# Side-chain swaps in a nanobody against a PTS fructose transporter subunit

The target, subunit IIB of a bacterial PTS fructose transporter: MKIVGVTSCPSGVAHTYMAAEALQNAGEEKGYEVHIETQGAGGADNTLTVEQIADADYVVLTNDTSIRGIQRFKGKKVIELSSTVIIEKSGALMNKLAKM

The starting binder, a nanobody (VHH) of 125 residues: QVQLQESGGGLVQAGGSLRLSCAASGGDFSKYDFGWFRQAPGKEREFVAASIPKGGSIYYADSVRGRFTISRDNAKNTVYLEMNSLKPEDTAVYYCAADPIKIPRPDDPDSWLFWGQGTQVTVSS

Backbone model:
Amino acid sequence: MKIVGVTSCPSGVAHTYMAAEALQNAGEEKGYEVHIETQGAGGADNTLTVEQIADADYVVLTNDTSIRGIQRFKGKKVIELSSTVIIEKSGALMNKLAKM
Amino acid sequence: QVQLQESGGGLVQAGGSLRLSCAASGGDFSKYDFGWFRQAPGKEREFVAASIPKGGSIYYADSVRGRFTISRDNAKNTVYLEMNSLKPEDTAVYYCAADPIKIPRPDDPDSWLFWGQGTQVTVSS
């Protein structure tokens, strides 16, 4: 299972990075390959490559604020959740994806 | 994101009826799959019923088929479980579940991301 994601929040600080960490940890616990781009106040980190996006089985995006470059995910299986839900329920999300 | 609040539980005699309500807020109600689960003391959470709006599919556990009815009221953003011919075996905490993503196995609790806090149903003999 290959997961890519983009996290962003209105302040571009705590929730952006907490959601990215939650997805990374939950996906790794399931044995998934996980790549998360953060779009924080100072710009993007871990910008997803074309190959990572093309190979992904699912794309997880925060919906707290707009995601730069969302067109990269056209045609992908996109899941949109708030950063708070991702922080609280990333384990449940990864369990669900295993069964889809 | 969706929040769920169950109500309508209580004490009822065997053979009686109850209607549970699950009020949903914080999302587009029409796009969510909804389900009911229950958990008796010392047992795992078990599937009761599901309403899947895509395709109009409705599912029931065999133990409740013909006695329970799941329904929706889009105007009130509420899902119902009408429970008739209640038995002591129906005693449990009843949970509403919701999901905005495809449900591959509605009878599996792991298929569902969002849960209410539950309402107690007690059926006396």
């Amino acid at each position: 299972m290959k997961i890519v994601g983009v996290t962003s929040c209105p302040s571009g600080v705590a929730h952006t990075y907490m959601a990215a960490e939650a997805l990374q940890n939950a996906g790794e616990e399931k044995g998934y390959e996980v790549h998360i781009e953060t779009q924080g106040a100072g710009g993007a980190d871990n910008t997803l490559t074309v190959e990572q996006i093309a190979d992904a089985d699912y794309v997880v995006l925060t919906n707290d604020t707009s995601i730069r470059g969302i067109q990269r995910f056209k045609g992908k299986k996109v899941i949109e959740l708030s950063s708070t839900v991702i922080i609280e329920k990333s384990g449940a999300l990864m369990n669900k994806l295993a069964k889809m | 994101q969706v929040q769920l609040q169950e109500s309508g539980g209580g004490l009822v005699q065997a053979g009686g009826s109850l209607r549970l309500s699950c009020a949903a807020s914080g999302g587009d109600f029409s796009k969510y799959d909804f389900g009911w689960f229950r958990q008796a003391p010392g047992k795992e959470r078990e599937f009761v019923a599901a309403s899947i709006p895509k395709g109009g599919s409705i599912y029931y556990a065999d133990s409740v088929r013909g006695r329970f009815t799941i329904s929706r009221d889009n105007a009130k953003n509420t899902v119902y479980l009408e429970m008739n011919s209640l038995k002591p075996e129906d005693t449990a905490v009843y949970y509403c579940a919701a999901d905005p993503i495809k449900i591959p196995r509605p009878d599996d609790p792991d298929s569902w991301l969002f849960w209410g806090q539950g309402t107690q149903v007690t059926v006396s003999s």

Residues are numbered sequentially along each chain, without an antibody numbering scheme. The site lay near the target's C-terminus, where a helix presented V85, K89, A92, L93, K96 and K99, with I79 on a strand and M100 in the loop at the chain's end.

The binder approached mainly through CDR3. Its D99 formed a salt bridge with target K96, and its D108 and D110 did the same with target K99. Binder I101, P104, L113 and F114 supplied packing, as did Q1 in the framework.

Each round made one swap in the incumbent, the best design up to that point. All structures and binding effects here came from computation, and none was measured.

## 1. Round one: I101L

The I101L variant was predicted to bind the target more tightly than the starting design. In CDR3, isoleucine had packed against target I79, K96 and M100, and leucine kept only the first two. The swap preserved size and hydrophobicity while moving the branch away from the backbone, but the contacts did not explain the gain. L101 was carried forward.

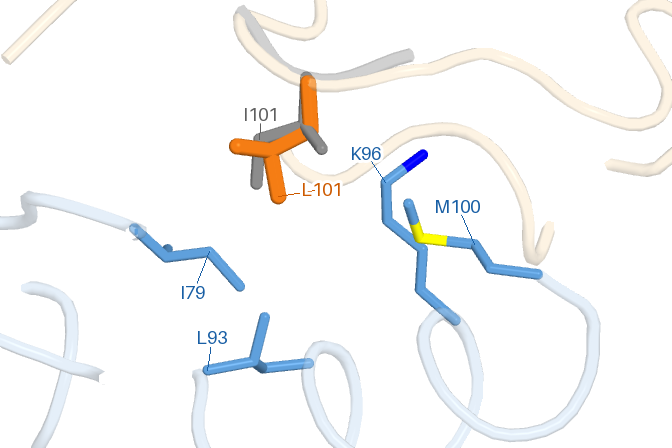
The I101L swap beside target I79, L93, K96 and M100, with the old side chain in gray, the new in orange and target residues in blue. These views use one predicted model apiece and draw its polar contacts as dashes; the text follows the consensus of the predictions, so the two can differ.

## 2. Round two: L101Q

With L101Q, predicted binding worsened sharply. Leucine had rested against target I79 and K96, whereas the glutamine variant could not be placed reliably on the target. A polar amide probably suited this spot poorly, since burying it against hydrocarbon costs hydrogen bonds to water. The incumbent kept L101.

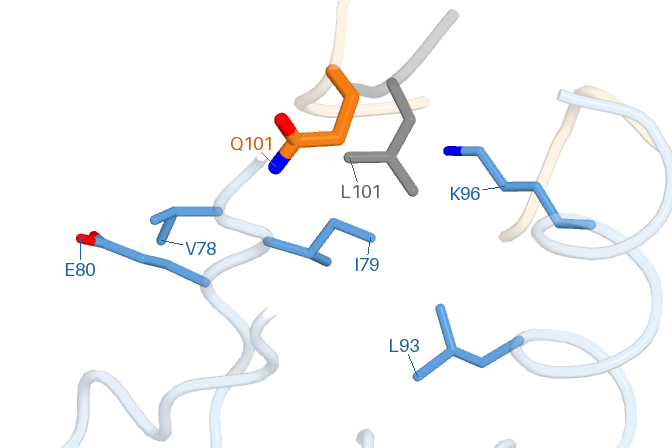
L101Q with target V78, I79, E80, L93 and K96.

## 3. Round three: D110S

For D110S, the computed verdict was an impaired binder. This CDR3 aspartate had both packed against target K99 and formed a salt bridge with it. With serine, the binding geometry became uncertain. A hydroxyl can hydrogen-bond but offers lysine no opposing charge, which may account for the loss. D110 stayed.

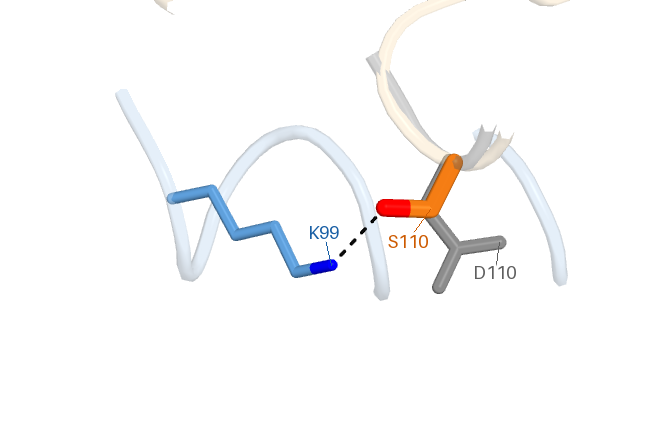
D110S shown with target K99.

## 4. Round four: P104W

The P104W variant was expected to bind less tightly than the incumbent. The CDR3 proline had touched target M100, and tryptophan reached both M100 and K99, so broader contact brought no benefit. Proline restricts the backbone, and its role in shaping the loop may have mattered more than added surface. The swap was dropped.

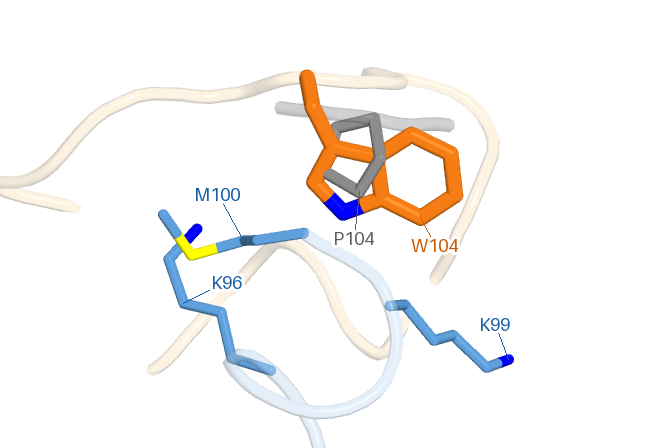
P104W among target K96, K99 and M100.

## 5. Round five: L101P

Under L101P, modelled binding fell steeply. Leucine's packing on target I79 and K96 gave way to a complex with no dependable arrangement. Proline is nonpolar, but it has less reach and bends the backbone. Together with the glutamine result, this suggested that the position needed both a suitable shape and a hydrophobic side chain. L101 remained.

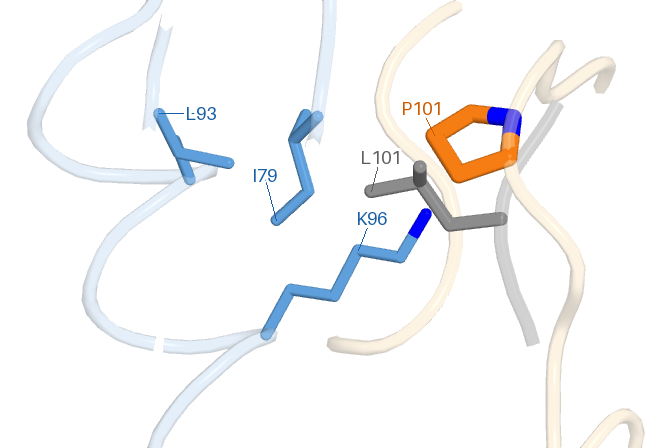
L101P next to target I79, L93 and K96.

## 6. Round six: D110M

The prediction for D110M was a severely impaired binder. Methionine could in principle lie along the hydrocarbon stem of target K99, but it could not replace aspartate's salt bridge, and no convincing complex emerged. As with serine, the missing charge was a likely cause. The incumbent stood.

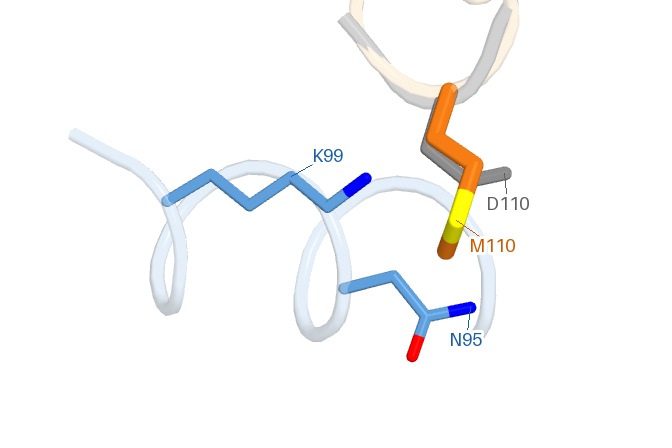
D110M with target N95 and K99.

## 7. Round seven: D110G

The D110G variant was predicted to bind far less tightly than the incumbent. Glycine removed the side chain that had paired with target K99, and the binder's placement was left unresolved. A polar residue, a hydrophobic one and a minimal one had now all fared worse here, pointing to the carboxylate as the valuable feature. D110 was retained.

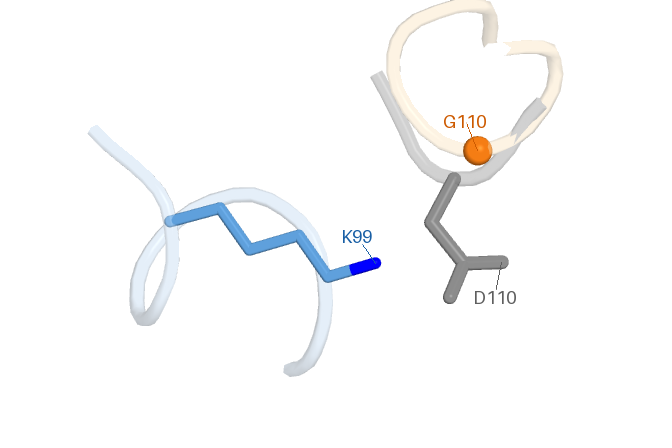
D110G opposite target K99.

## 8. Round eight: S111Y

After S111Y, computed binding worsened. This CDR3 serine had made a backbone hydrogen bond with target K96, and the tyrosine variant yielded no trustworthy structure of the complex. A backbone bond does not need a particular side chain, but it does need close approach, which a bulky ring may have hindered. The binder kept S111.

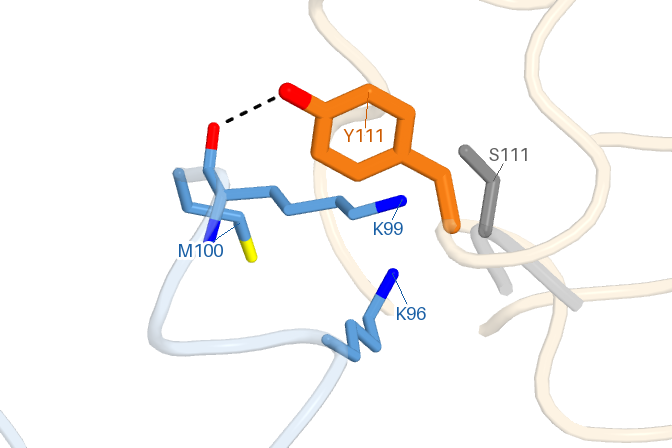
S111Y near target K96, K99 and M100.

## 9. Round nine: P104M

On P104M, the modelled verdict was a weaker binder. Proline had packed on target M100, while the methionine variant had no well-defined position on the target. Methionine preserved nonpolar character but freed the backbone, in keeping with the idea that the loop benefited from proline's stiffness. The swap was discarded.

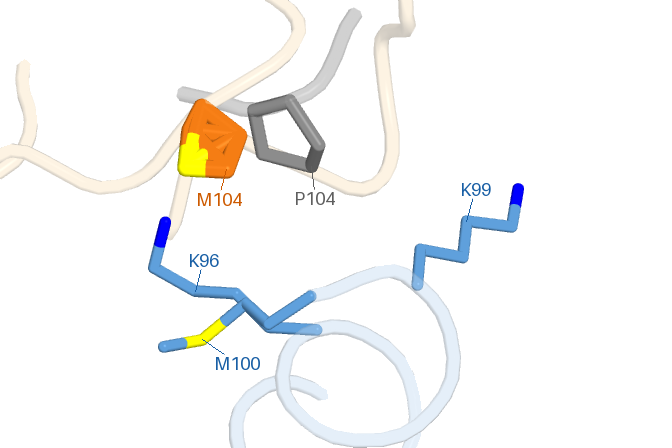
P104M alongside target K96, K99 and M100.

## 10. Round ten: D99Y

The D99Y variant was expected to bind much more weakly than the incumbent. Binder D99, in CDR3, had packed against target K96 and balanced its charge through a salt bridge. With tyrosine, the complex could not be modelled with confidence. Lost charge, added bulk or both could have been responsible, and one swap could not separate them. D99 stayed.

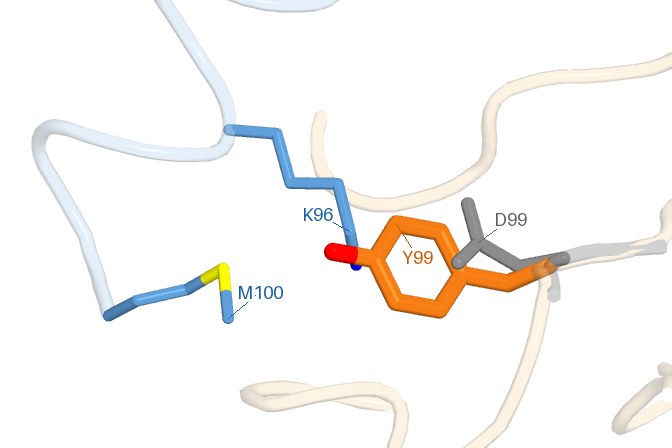
The D99Y variant laid onto the earlier design's pose, with target K96 and M100.

## 11. Round eleven: P104R

With P104R, predicted binding declined. Proline's contact with target M100 was exchanged for an uncertain docking arrangement. A positive charge near the target's lysines may have been unwelcome, but neutral replacements had also lost ground, so removal of the proline ring remained the simpler explanation. The incumbent was unchanged.

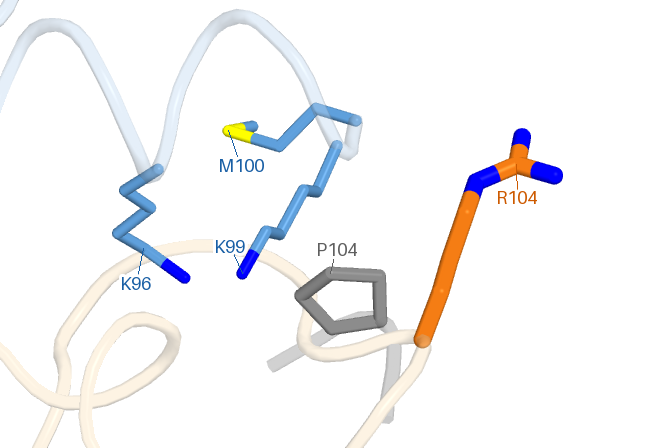
P104R in the vicinity of target K96, K99 and M100.

## 12. Round twelve: L113T

For L113T, the calculation indicated a greatly impaired binder. This CDR3 leucine had lain against A92, L93 and K96 on the target helix and made a backbone hydrogen bond with K89. The threonine variant found no reliable fit. Being shorter and partly polar, threonine probably could not cover the same nonpolar patch. L113 was kept.

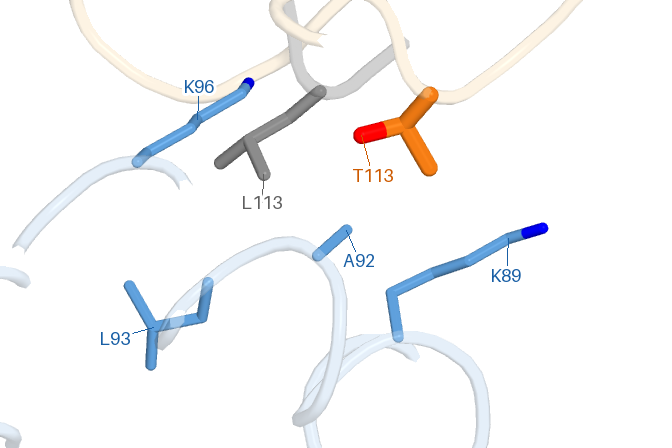
L113T facing target K89, A92, L93 and K96.

## 13. Round thirteen: F114Y

The F114Y variant was predicted to bind the target far less tightly. The CDR3 phenylalanine had packed against target V85 and K89, and with tyrosine the binding mode was in doubt. The two differ by a single hydroxyl, so the ring tip may have occupied a space with neither room nor a partner for a polar group. F114 remained.

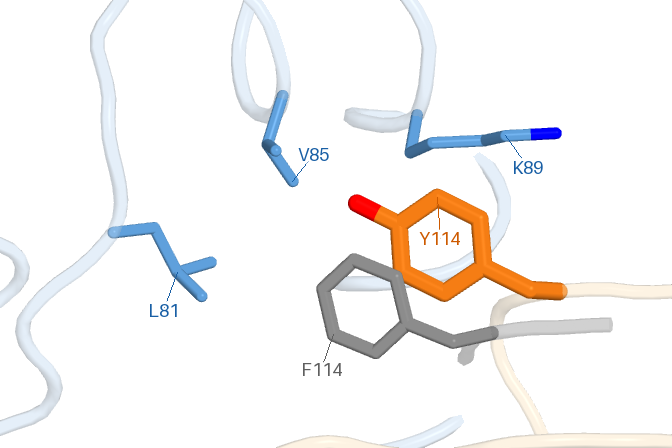
F114Y with target L81, V85 and K89.

## 14. Round fourteen: P100H

Following P100H, modelled binding improved. Binder P100, in CDR3, had made no consistent contact with the target. Histidine just grazed target E80 and L81, while binder L113 lost its packing on target K96. Such faint contacts did not explain the gain well, although histidine brought hydrogen-bonding groups near the target strand and may have let the loop settle differently. The new incumbent carried H100 and L101.

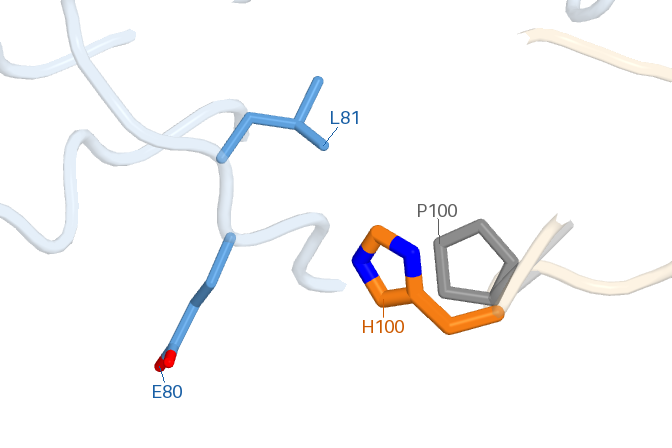
P100H beside target E80 and L81.

## 15. Round fifteen: P104I

The computed verdict on P104I was a poorer binder. Isoleucine packed on target M100 just as proline had, so the contacts offered no explanation. Aromatic, flexible, charged and branched replacements had all fallen short, strengthening the inference that proline contributed through the loop's shape. P104 stayed.

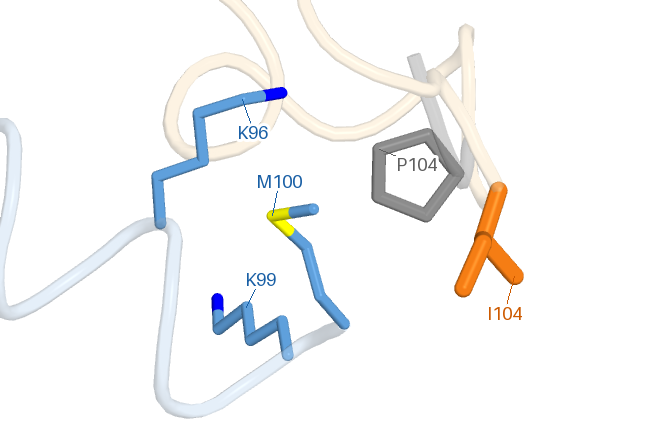
P104I with target K96, K99 and M100.

## 16. Round sixteen: L101W

The L101W variant was expected to bind far more weakly than the incumbent. Tryptophan kept leucine's contacts with target I79 and K96 and added L93, L97 and M100. Touching more residues evidently did not amount to fitting better. The large ring may have wedged between the target's strand and helix at the expense of the surrounding fit. The swap was rejected.

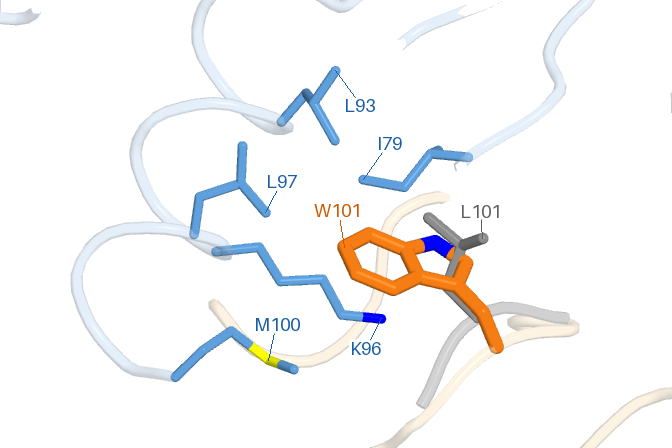
L101W among target I79, L93, K96, L97 and M100.

## 17. Round seventeen: L101I

With L101I, predicted binding improved. Isoleucine touched the same target residues as leucine, I79 and K96, and the new contacts appeared elsewhere. Binder H100 hydrogen-bonded to the backbone of target E80, binder Q1 did so with the backbone of target S82, and binder F114 gained packing on target L81.

This reversed the swap of round one, so the preference seemed to depend on the binder's neighboring residue: leucine did better beside P100, and isoleucine beside H100. Branching close to the backbone may have helped orient the histidine toward the strand. H100 and I101 were carried forward.

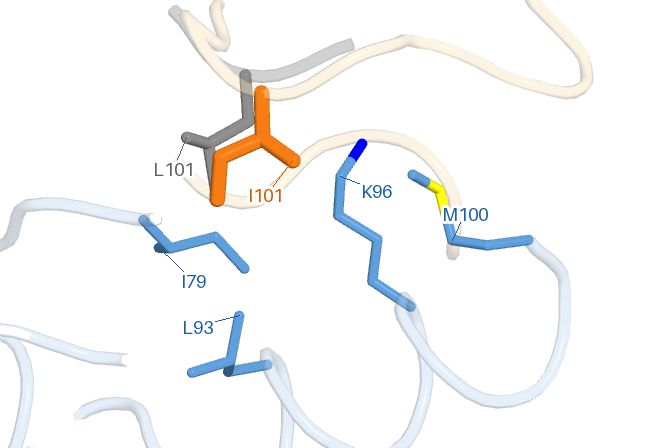
L101I with target I79, L93, K96 and M100.

## 18. Round eighteen: D28T

For D28T, the modelled verdict was a roughly equivalent binder. Neither aspartate nor threonine at this CDR1 position made lasting contact with the target, which probably explained why the charge mattered little. Binder Q1 lost its hydrogen bond to the backbone of target S82 without an evident penalty. The incumbent kept D28.

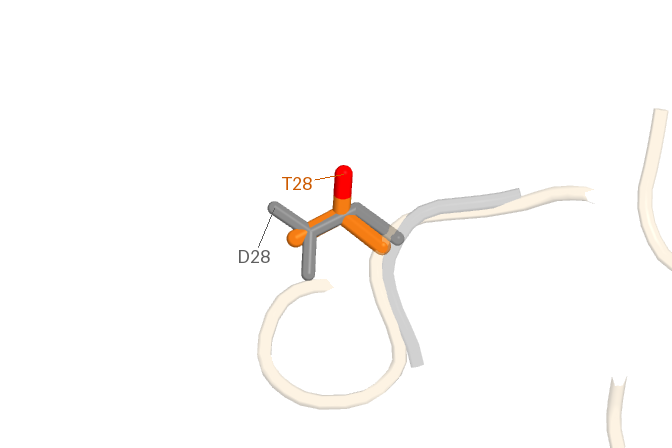
D28T, with no target residue close enough to be drawn.

## What this target wants from a binder

The best design was the one from round seventeen: QVQLQESGGGLVQAGGSLRLSCAASGGDFSKYDFGWFRQAPGKEREFVAASIPKGGSIYYADSVRGRFTISRDNAKNTVYLEMNSLKPEDTAVYYCAADHIKIPRPDDPDSWLFWGQGTQVTVSS

It was predicted to bind far better than the starting design, and its interface was modelled with confidence. Because position 101 had returned to isoleucine, P100H was the only net change.

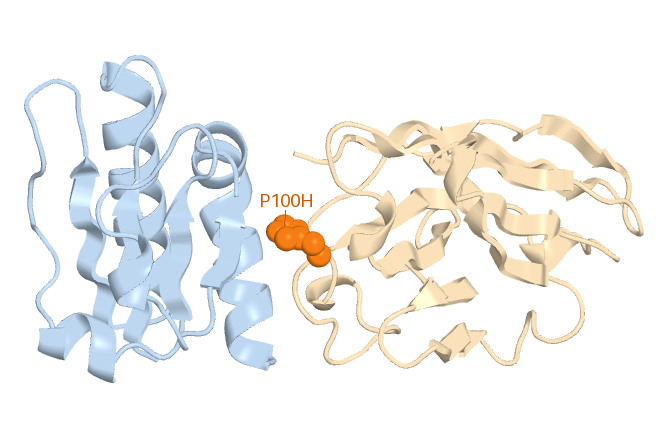
The whole final complex, with the target in pale blue, the binder in pale orange and the side chain that differs from the start as orange spheres.

The predictions favored a CDR3 that met the target's lysines with acids: binder D99 against target K96, and binder D110 against target K99. Binder D108 also paired with K99, though it was never varied. Beside these charges, they favored closely fitted hydrophobic side chains. Binder I101 lay on target I79 and K96, binder L113 on target L81, K89 and A92, and binder F114 on target L81, V85 and K89.

Elsewhere in the loop, the predictions favored histidine at binder position 100, bonding to the backbone of target E80 when paired with I101. They also favored proline at 104, against target K99 and M100, and a small serine at 111, with its backbone bond to target K96.

The changes to avoid, by these predictions, were neutralizing binder D99 or D110, replacing P104, adding bulk at 111, and putting polar groups at 101, 113 or 114. Position 101 also disfavored proline and tryptophan, and was best served by a medium-sized aliphatic residue chosen together with its neighbor.